Student: The target is a DUF4351 domain-containing protein from Halanaerobium saccharolyticum, or possibly one domain of it: MREEGKLAGKKEGIREGFLDGRKEGKKEELIETIVRLTTKKLEINSLSPKLEEKLDNTELRTLKIIRDNLLTIESLEDLEEYLN

The starting binder is a nanobody: QVQLVETGGGLVQAGGSLRLSCATSGFTVSSKIMGWYRQAPGKERELVASILVKGKPYYADSVKGRFTISRDNAKNTISLEMNSLKPDDTAVYYCNILVNDPDNPDNWGQGTQVTVSS

Predicted starting complex, target first:
Amino acid sequence: MREEGKLAGKKEGIREGFLDGRKEGKKEELIETIVRLTTKKLEINSLSPKLEEKLDNTELRTLKIIRDNLLTIESLEDLEEYLN
Amino acid sequence: QVQLVETGGGLVQAGGSLRLSCATSGFTVSSKIMGWYRQAPGKERELVASILVKGKPYYADSVKGRFTISRDNAKNTISLEMNSLKPDDTAVYYCNILVNDPDNPDNWGQGTQVTVSS
């Protein structure tokens, strides 16, 4: 947080930037978890670049729902229902 | 505008059956992933069954083989048939759109109480 805390912005701007960075880090960790568990469950090596881009553009709240419902995902088509 | 109304709960003996119904309005039930949740006192709300847009169901391990989720597109409802009920199934049951924000209280109906006596 030291680098974000050195910005010459206002206190509220710095705090919002810090929270956004933490939220983005949670998003990346959760996306990695979803990709790893989905590819393992479906016995595939990777998701397509297009599908990973959709995950990258998905809100954190929806990513948490996908993680909590991984048992419903038995195909890539199933995963895509959460993204549309 | 979106409304969810759960009915069909009640008191049953262990081994009994109930059928819950979720009347929905403000959206087309077949266009959303729908779920049934339950919350026992002092516990977190948990997903027990869901149904994908294409009609594929999911069940939590604790209810698999005993509960059946279904959707009636003409009536704009989803249902939960609960068989071989156990005291551990005692809870308030709720339906919802699976991707709704669970922390927004406006997204939840009042639920329907299911009580299973031994």

With residues numbered sequentially along each chain, not by an antibody scheme, where do the two meet?

Tutor: On a mostly helical surface, where the target's I65, L71 and Y82 offer nonpolar contact alongside acidic E74, E77, D78 and E81. In the binder's CDR1, I33 rests against target E81 and Y82. In CDR2, L52 touches target D78 and E81, V53 and K54 make backbone hydrogen bonds to E81, K54 and K56 form salt bridges with the acidic patch, and Y58 lies on target L71 and T72. In CDR3, L98 meets target I65 and Y82, while V99 and D101 reach target R61. All structures and binding outcomes here are computed, not measured.

Student: Each design alters the best binder so far, the parent. What do L52W and L98F do?

Tutor: They are predicted to diminish binding. Both interface leucines become larger aromatics, and no reliable bound arrangement emerges. Crowding is plausible, but neither substitution can be singled out. The starting design remains the parent.

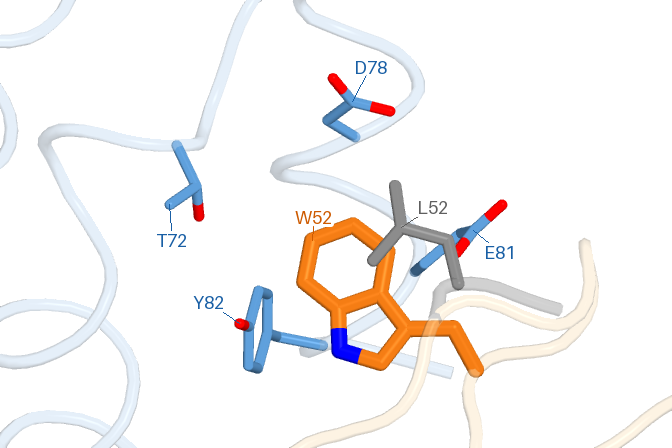
L52W beside target T72, D78, E81 and Y82, with the old side chain gray, the new one orange and target residues blue. Each close-up shows one of several predicted models, with close polar atoms joined by dashes; the discussion ignores those that don't recur across predictions.

Student: What about L52F with D101T?

Tutor: This pair is predicted to boost binding greatly, and both are carried forward. F52 keeps the leucine's contacts with target D78 and E81 and adds T72 and Y82, suggesting that a flat ring covers this patch more fully. Position 101 leaves target R61 and just grazes D68. The binder shifts, losing some contacts, including K54's salt bridge to target D78 and V99's hydrogen bond to target R61. The credit belongs to the pair.

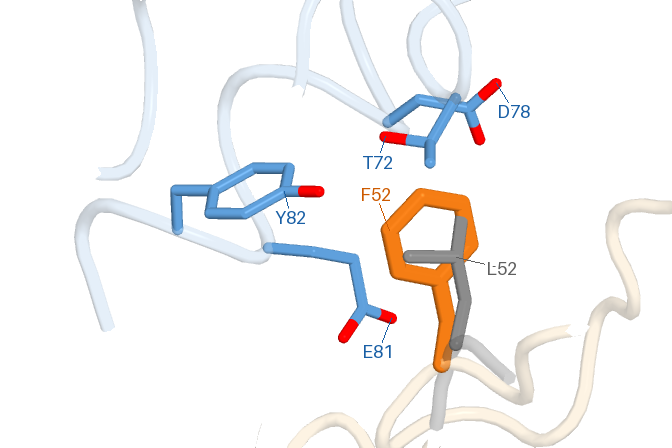
L52F with target T72, D78, E81 and Y82.

Student: How does N100R fare?

Tutor: It is predicted to diminish binding, so N100 stays. The asparagine sits against target K64 and I65, whereas arginine only brushes R61 and I65. Binder L98 also loses target N69, though V99 gains target Y82. A long, positive side chain may be unwelcome near the target's positive R61 and K64.

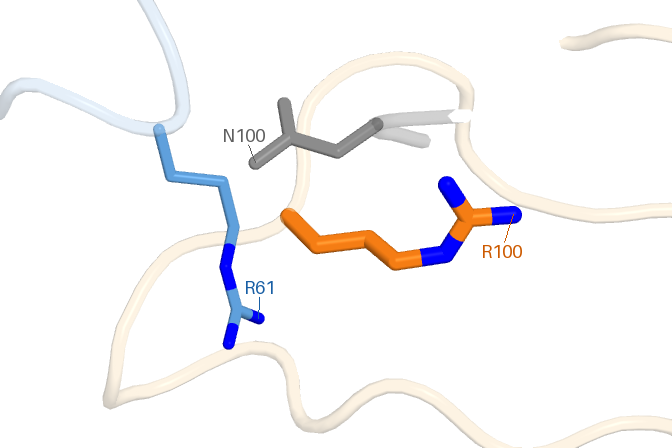
N100R near target R61, with the old binder laid onto the new pose.

Student: And F52T together with V99Y?

Tutor: They are predicted to diminish binding sharply, and the binder can no longer be placed with confidence. Threonine removes the ring spanning target T72, D78, E81 and Y82, while tyrosine adds bulk where the parent's V99 makes a backbone hydrogen bond to target N69. Either could be responsible, and neither is kept.

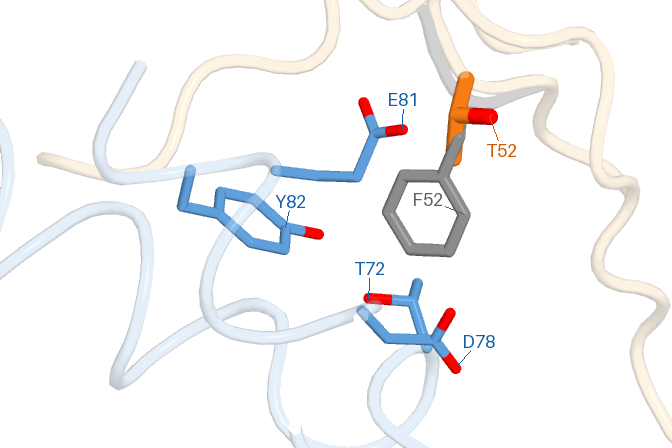
F52T laid onto the parent's pose, with target T72, D78, E81 and Y82.

Student: What happens with Y58S and D106R?

Tutor: Predicted binding is greatly diminished, and the parent stands. There, Y58 covers target L71 and T72, and D106 forms a salt bridge with target R61. Serine offers much less surface, and arginine could turn that attraction into repulsion, but there is no dependable complex to show which matters.

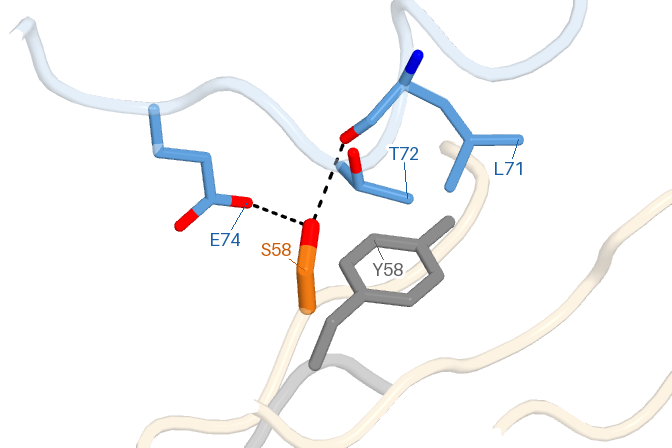
Y58S beside target L71, T72 and E74.

Student: What does F52R do by itself?

Tutor: It is predicted to diminish binding severely and is dropped. Arginine might seem a natural partner for target D78 and E81, yet no convincing pose results. Phenylalanine also touches target T72 and Y82, so I infer that this spot rewards a ring's close fit over an opposite charge. Even acidic side chains have carbon stretches to lean against.

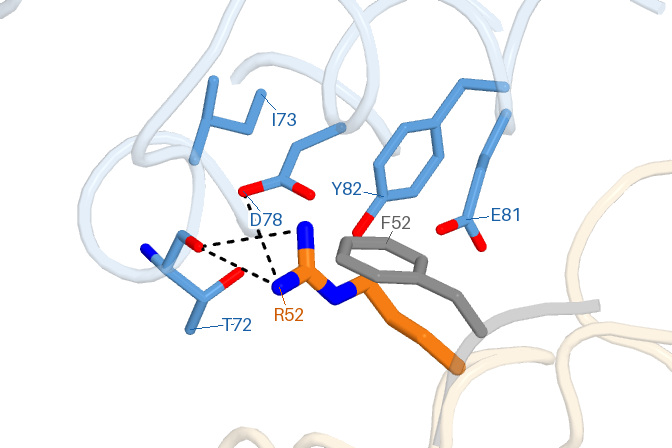
F52R among target T72, I73, D78, E81 and Y82.

Student: And next door, V53N?

Tutor: That is predicted to diminish binding, so valine stays. Both residues make the same backbone hydrogen bond to target E81, and the contacts don't explain the difference.

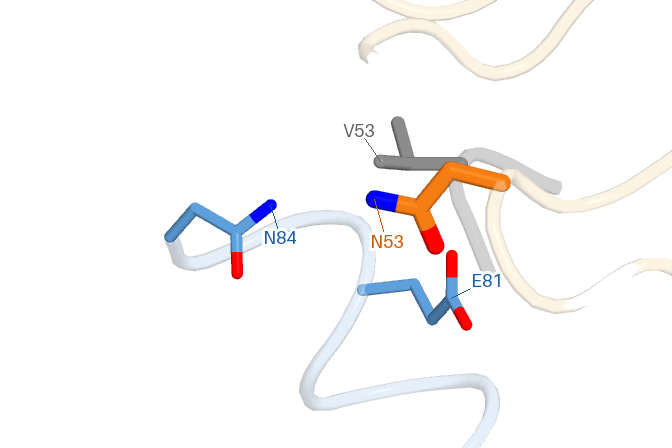
V53N with target E81 and N84.

Student: How about Y58N?

Tutor: Predicted binding is essentially unchanged, and the parent is retained. Asparagine keeps the tyrosine's contact with target T72 but not L71. The binder repositions: V99 gains target T62 and Y82, while F52 loses target T72 and L98 loses target N69. These changes may offset one another, so a ring at 58 appears not to be essential.

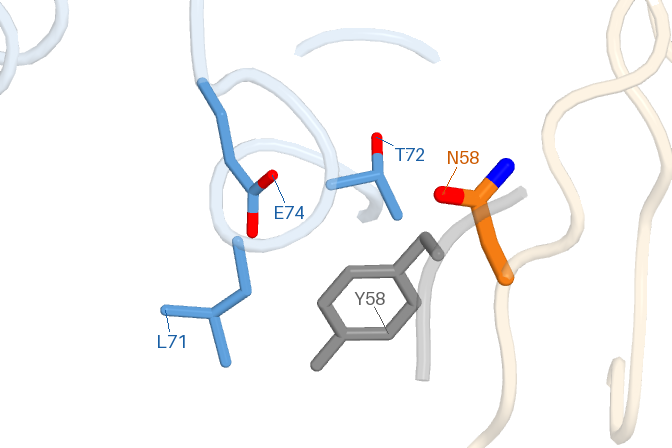
Y58N beside target L71, T72 and E74.

Student: What comes of V53D with L98V?

Tutor: The combination is predicted to diminish binding greatly and is set aside. It yields no trustworthy pose. Aspartate brings negative charge to a position that bonds to the target's acidic E81, and valine shortens a side chain that reaches target N69 and Y82. Both are plausible costs, inseparable here.

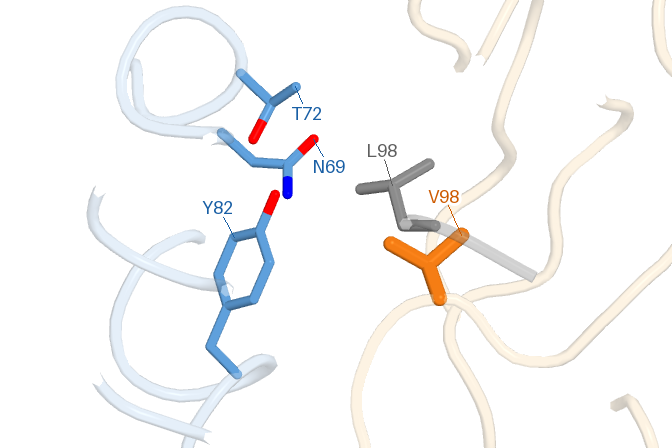
L98V with target N69, T72 and Y82.

Student: Suppose the substitutions are F52L and K56A?

Tutor: They are predicted to diminish binding steeply, and neither is adopted. Leucine gives up the ring at 52, and alanine cannot make K56's salt bridges to target E74 and D78. With the binder's placement uncertain, either lost packing or lost charge pairing could be the cause.

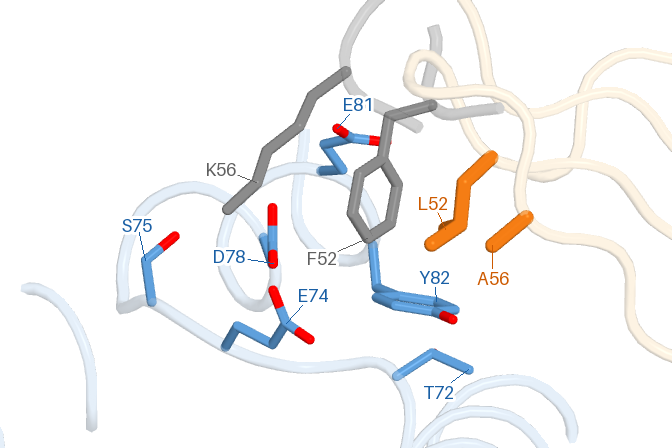
F52L and K56A with target T72, E74, D78, E81 and Y82.

Student: What about L98F alone?

Tutor: On its own it is predicted to diminish binding greatly, so L98 remains. The leucine fits against target N69 and Y82, whereas the phenylalanine design finds no reliable fit. A rigid ring may be the wrong shape for that space.

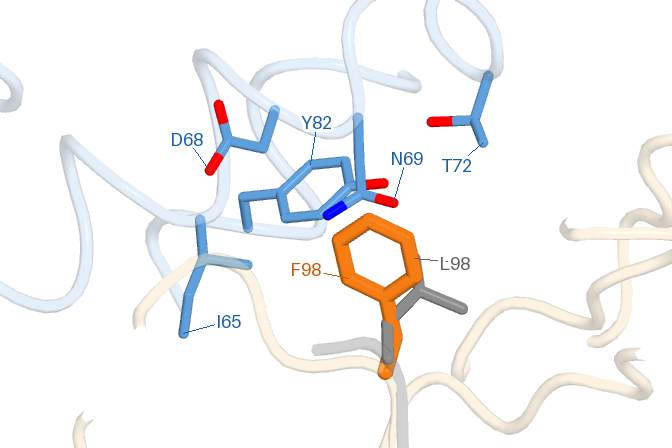
L98F laid onto the parent's pose, with target I65, D68, N69, T72 and Y82.

Student: And F52L paired with N104S?

Tutor: This design is predicted to diminish binding sharply, leaving no credible complex, and the parent holds. Binder N104 has no consistent target contact, so suspicion falls on losing F52's ring against target T72, D78, E81 and Y82. Still, an effect of N104S on the loop cannot be excluded.

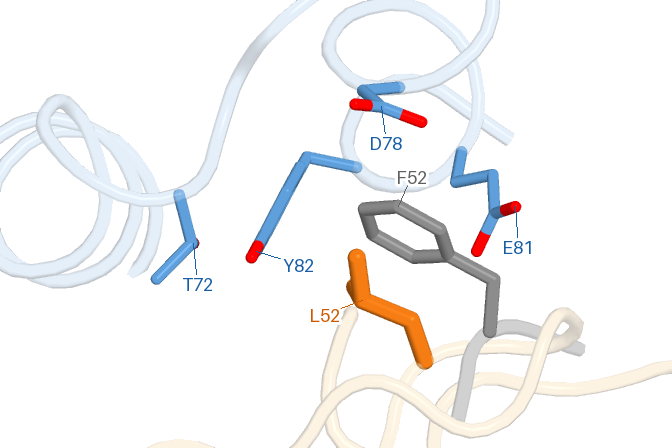
F52L beside target T72, D78, E81 and Y82.

Student: What does I33V do in CDR1?

Tutor: It is predicted to diminish binding greatly, and isoleucine stays. Valine still touches target E81 and Y82, so the contacts alone don't account for so large a drop. Being one carbon smaller, it may fill the space less snugly.

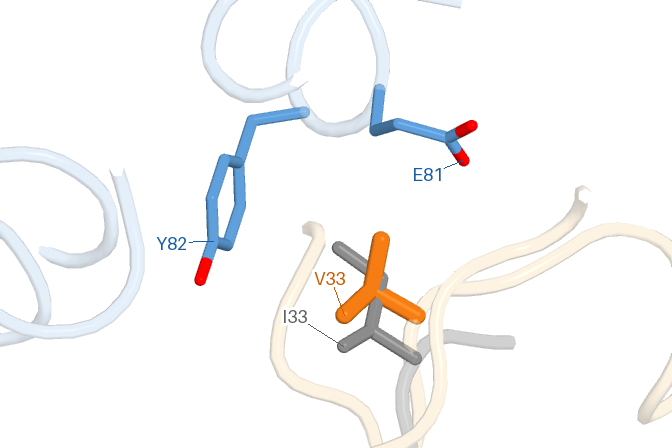
I33V with target E81 and Y82.

Student: How does Y58S fare without D106R?

Tutor: Serine alone is predicted to diminish binding severely and is not kept. The tyrosine that covers target L71 and T72 is gone, and no well-defined pose remains. The earlier pair's drop therefore need not involve D106R. Since asparagine is tolerated here, ring loss cannot be the whole explanation; serine may be too small to support either arrangement.

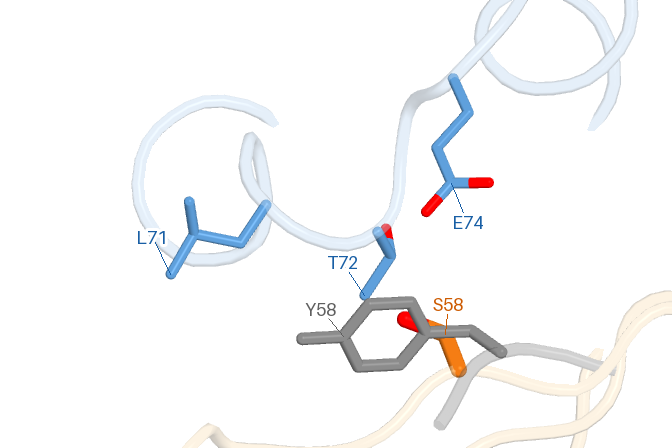
Y58S near target L71, T72 and E74.

Student: What about L98W?

Tutor: Tryptophan is predicted to diminish binding greatly, so the parent is unchanged. It keeps target Y82 but trades N69 for T62 and I65. The binder moves, with K56 now resting on target E74 and N100 hydrogen bonding to the backbone of target L83. As with phenylalanine, the bulk may disrupt the parent's fit, and new contacts need not mean a better interface.

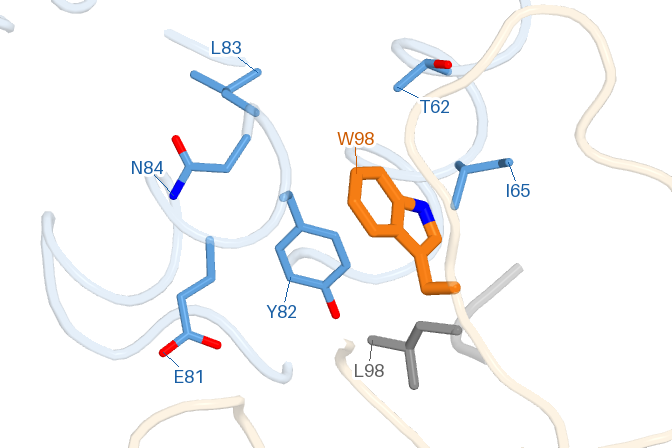
L98W with target T62, I65, Y82 and L83, the old binder laid onto the new pose.

Student: And T101I?

Tutor: It is predicted to boost binding, and this design becomes the parent. Where threonine only grazes target D68, isoleucine makes a backbone hydrogen bond to it. Its side chain cannot hydrogen bond, so the benefit is probably indirect, perhaps through how CDR3 sits.

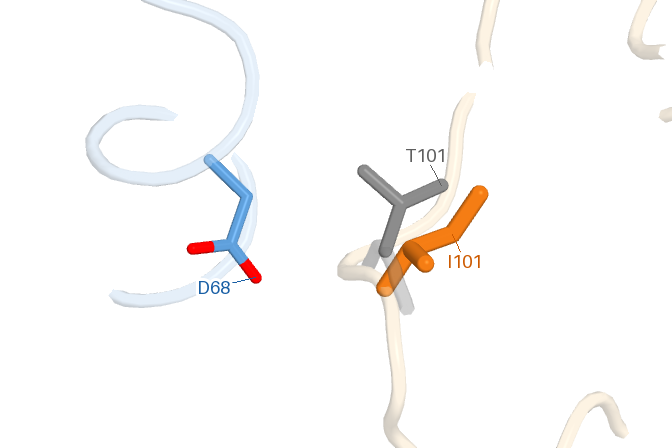
T101I beside target D68.

Student: What follows from F52Y with Y58F?

Tutor: Together they are predicted to diminish binding sharply, and the pair is discarded. Y52 retains the ring's contacts and adds hydrogen bonds to target T72, including its backbone. F58 still lies on target L71 and T72, but binder V99 loses its backbone hydrogen bond to target N69. Accommodating the new hydroxyl may carry a cost, though the contacts don't clearly explain a drop this large.

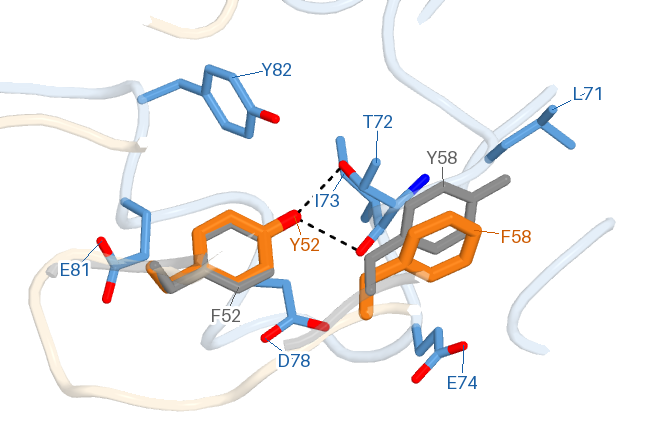
F52Y and Y58F with target L71, T72, D78, E81 and Y82.

Student: And Y58F with V99T?

Tutor: These are predicted to boost binding, and both are carried forward. F58 preserves the contacts with target L71 and T72. Position 99 exchanges its backbone hydrogen bond to target N69 for one to R61 and settles against I65 and Y82. Binder D103 gains a salt bridge to target R61, while N100 releases target K64, I65 and D68. Neither substitution earns sole credit, but F58's presence here makes F52Y the likelier culprit in the previous design.

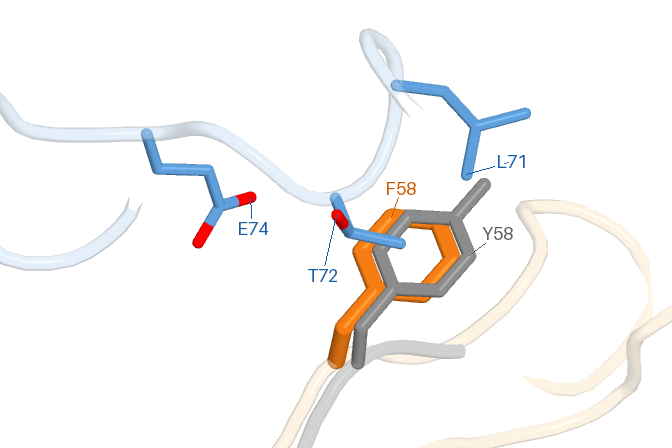
Y58F beside target L71, T72 and E74.

Student: Which design is best overall?

Tutor: That one. Relative to the start it carries L52F, Y58F, V99T and D101I, which together are predicted to boost binding greatly, with a confidently modelled interface. Its sequence is: QVQLVETGGGLVQAGGSLRLSCATSGFTVSSKIMGWYRQAPGKERELVASIFVKGKPFYADSVKGRFTISRDNAKNTISLEMNSLKPDDTAVYYCNILTNIPDNPDNWGQGTQVTVSS

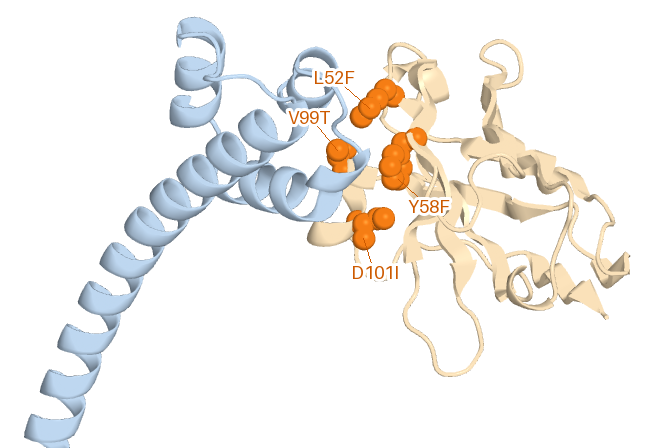
The whole final complex, with the target pale blue, the binder pale orange and side chains that differ from the start as orange spheres.

Student: So what does this target want from a binder?

Tutor: The predictions favor closely fitted nonpolar side chains around target Y82: isoleucine at binder position 33, phenylalanine at 52 and leucine at 98. At 58, phenylalanine or tyrosine covers target L71 and T72, although asparagine is tolerated. Around these, the favored design has backbone hydrogen bonds from V53 and K54 to target E81, and salt bridges from K56 to target D78 and from D103 to target R61. In CDR3, the predictions also prefer isoleucine at 101 and, alongside F58, threonine at 99.

They argue against valine at 33, arginine at 52 or 100, asparagine at 53, serine at 58 and large aromatics at 98. Other replacements for F52 look unfavorable too, though that evidence comes from paired substitutions. Despite the site's acidity, shape appears to matter more than added positive charge.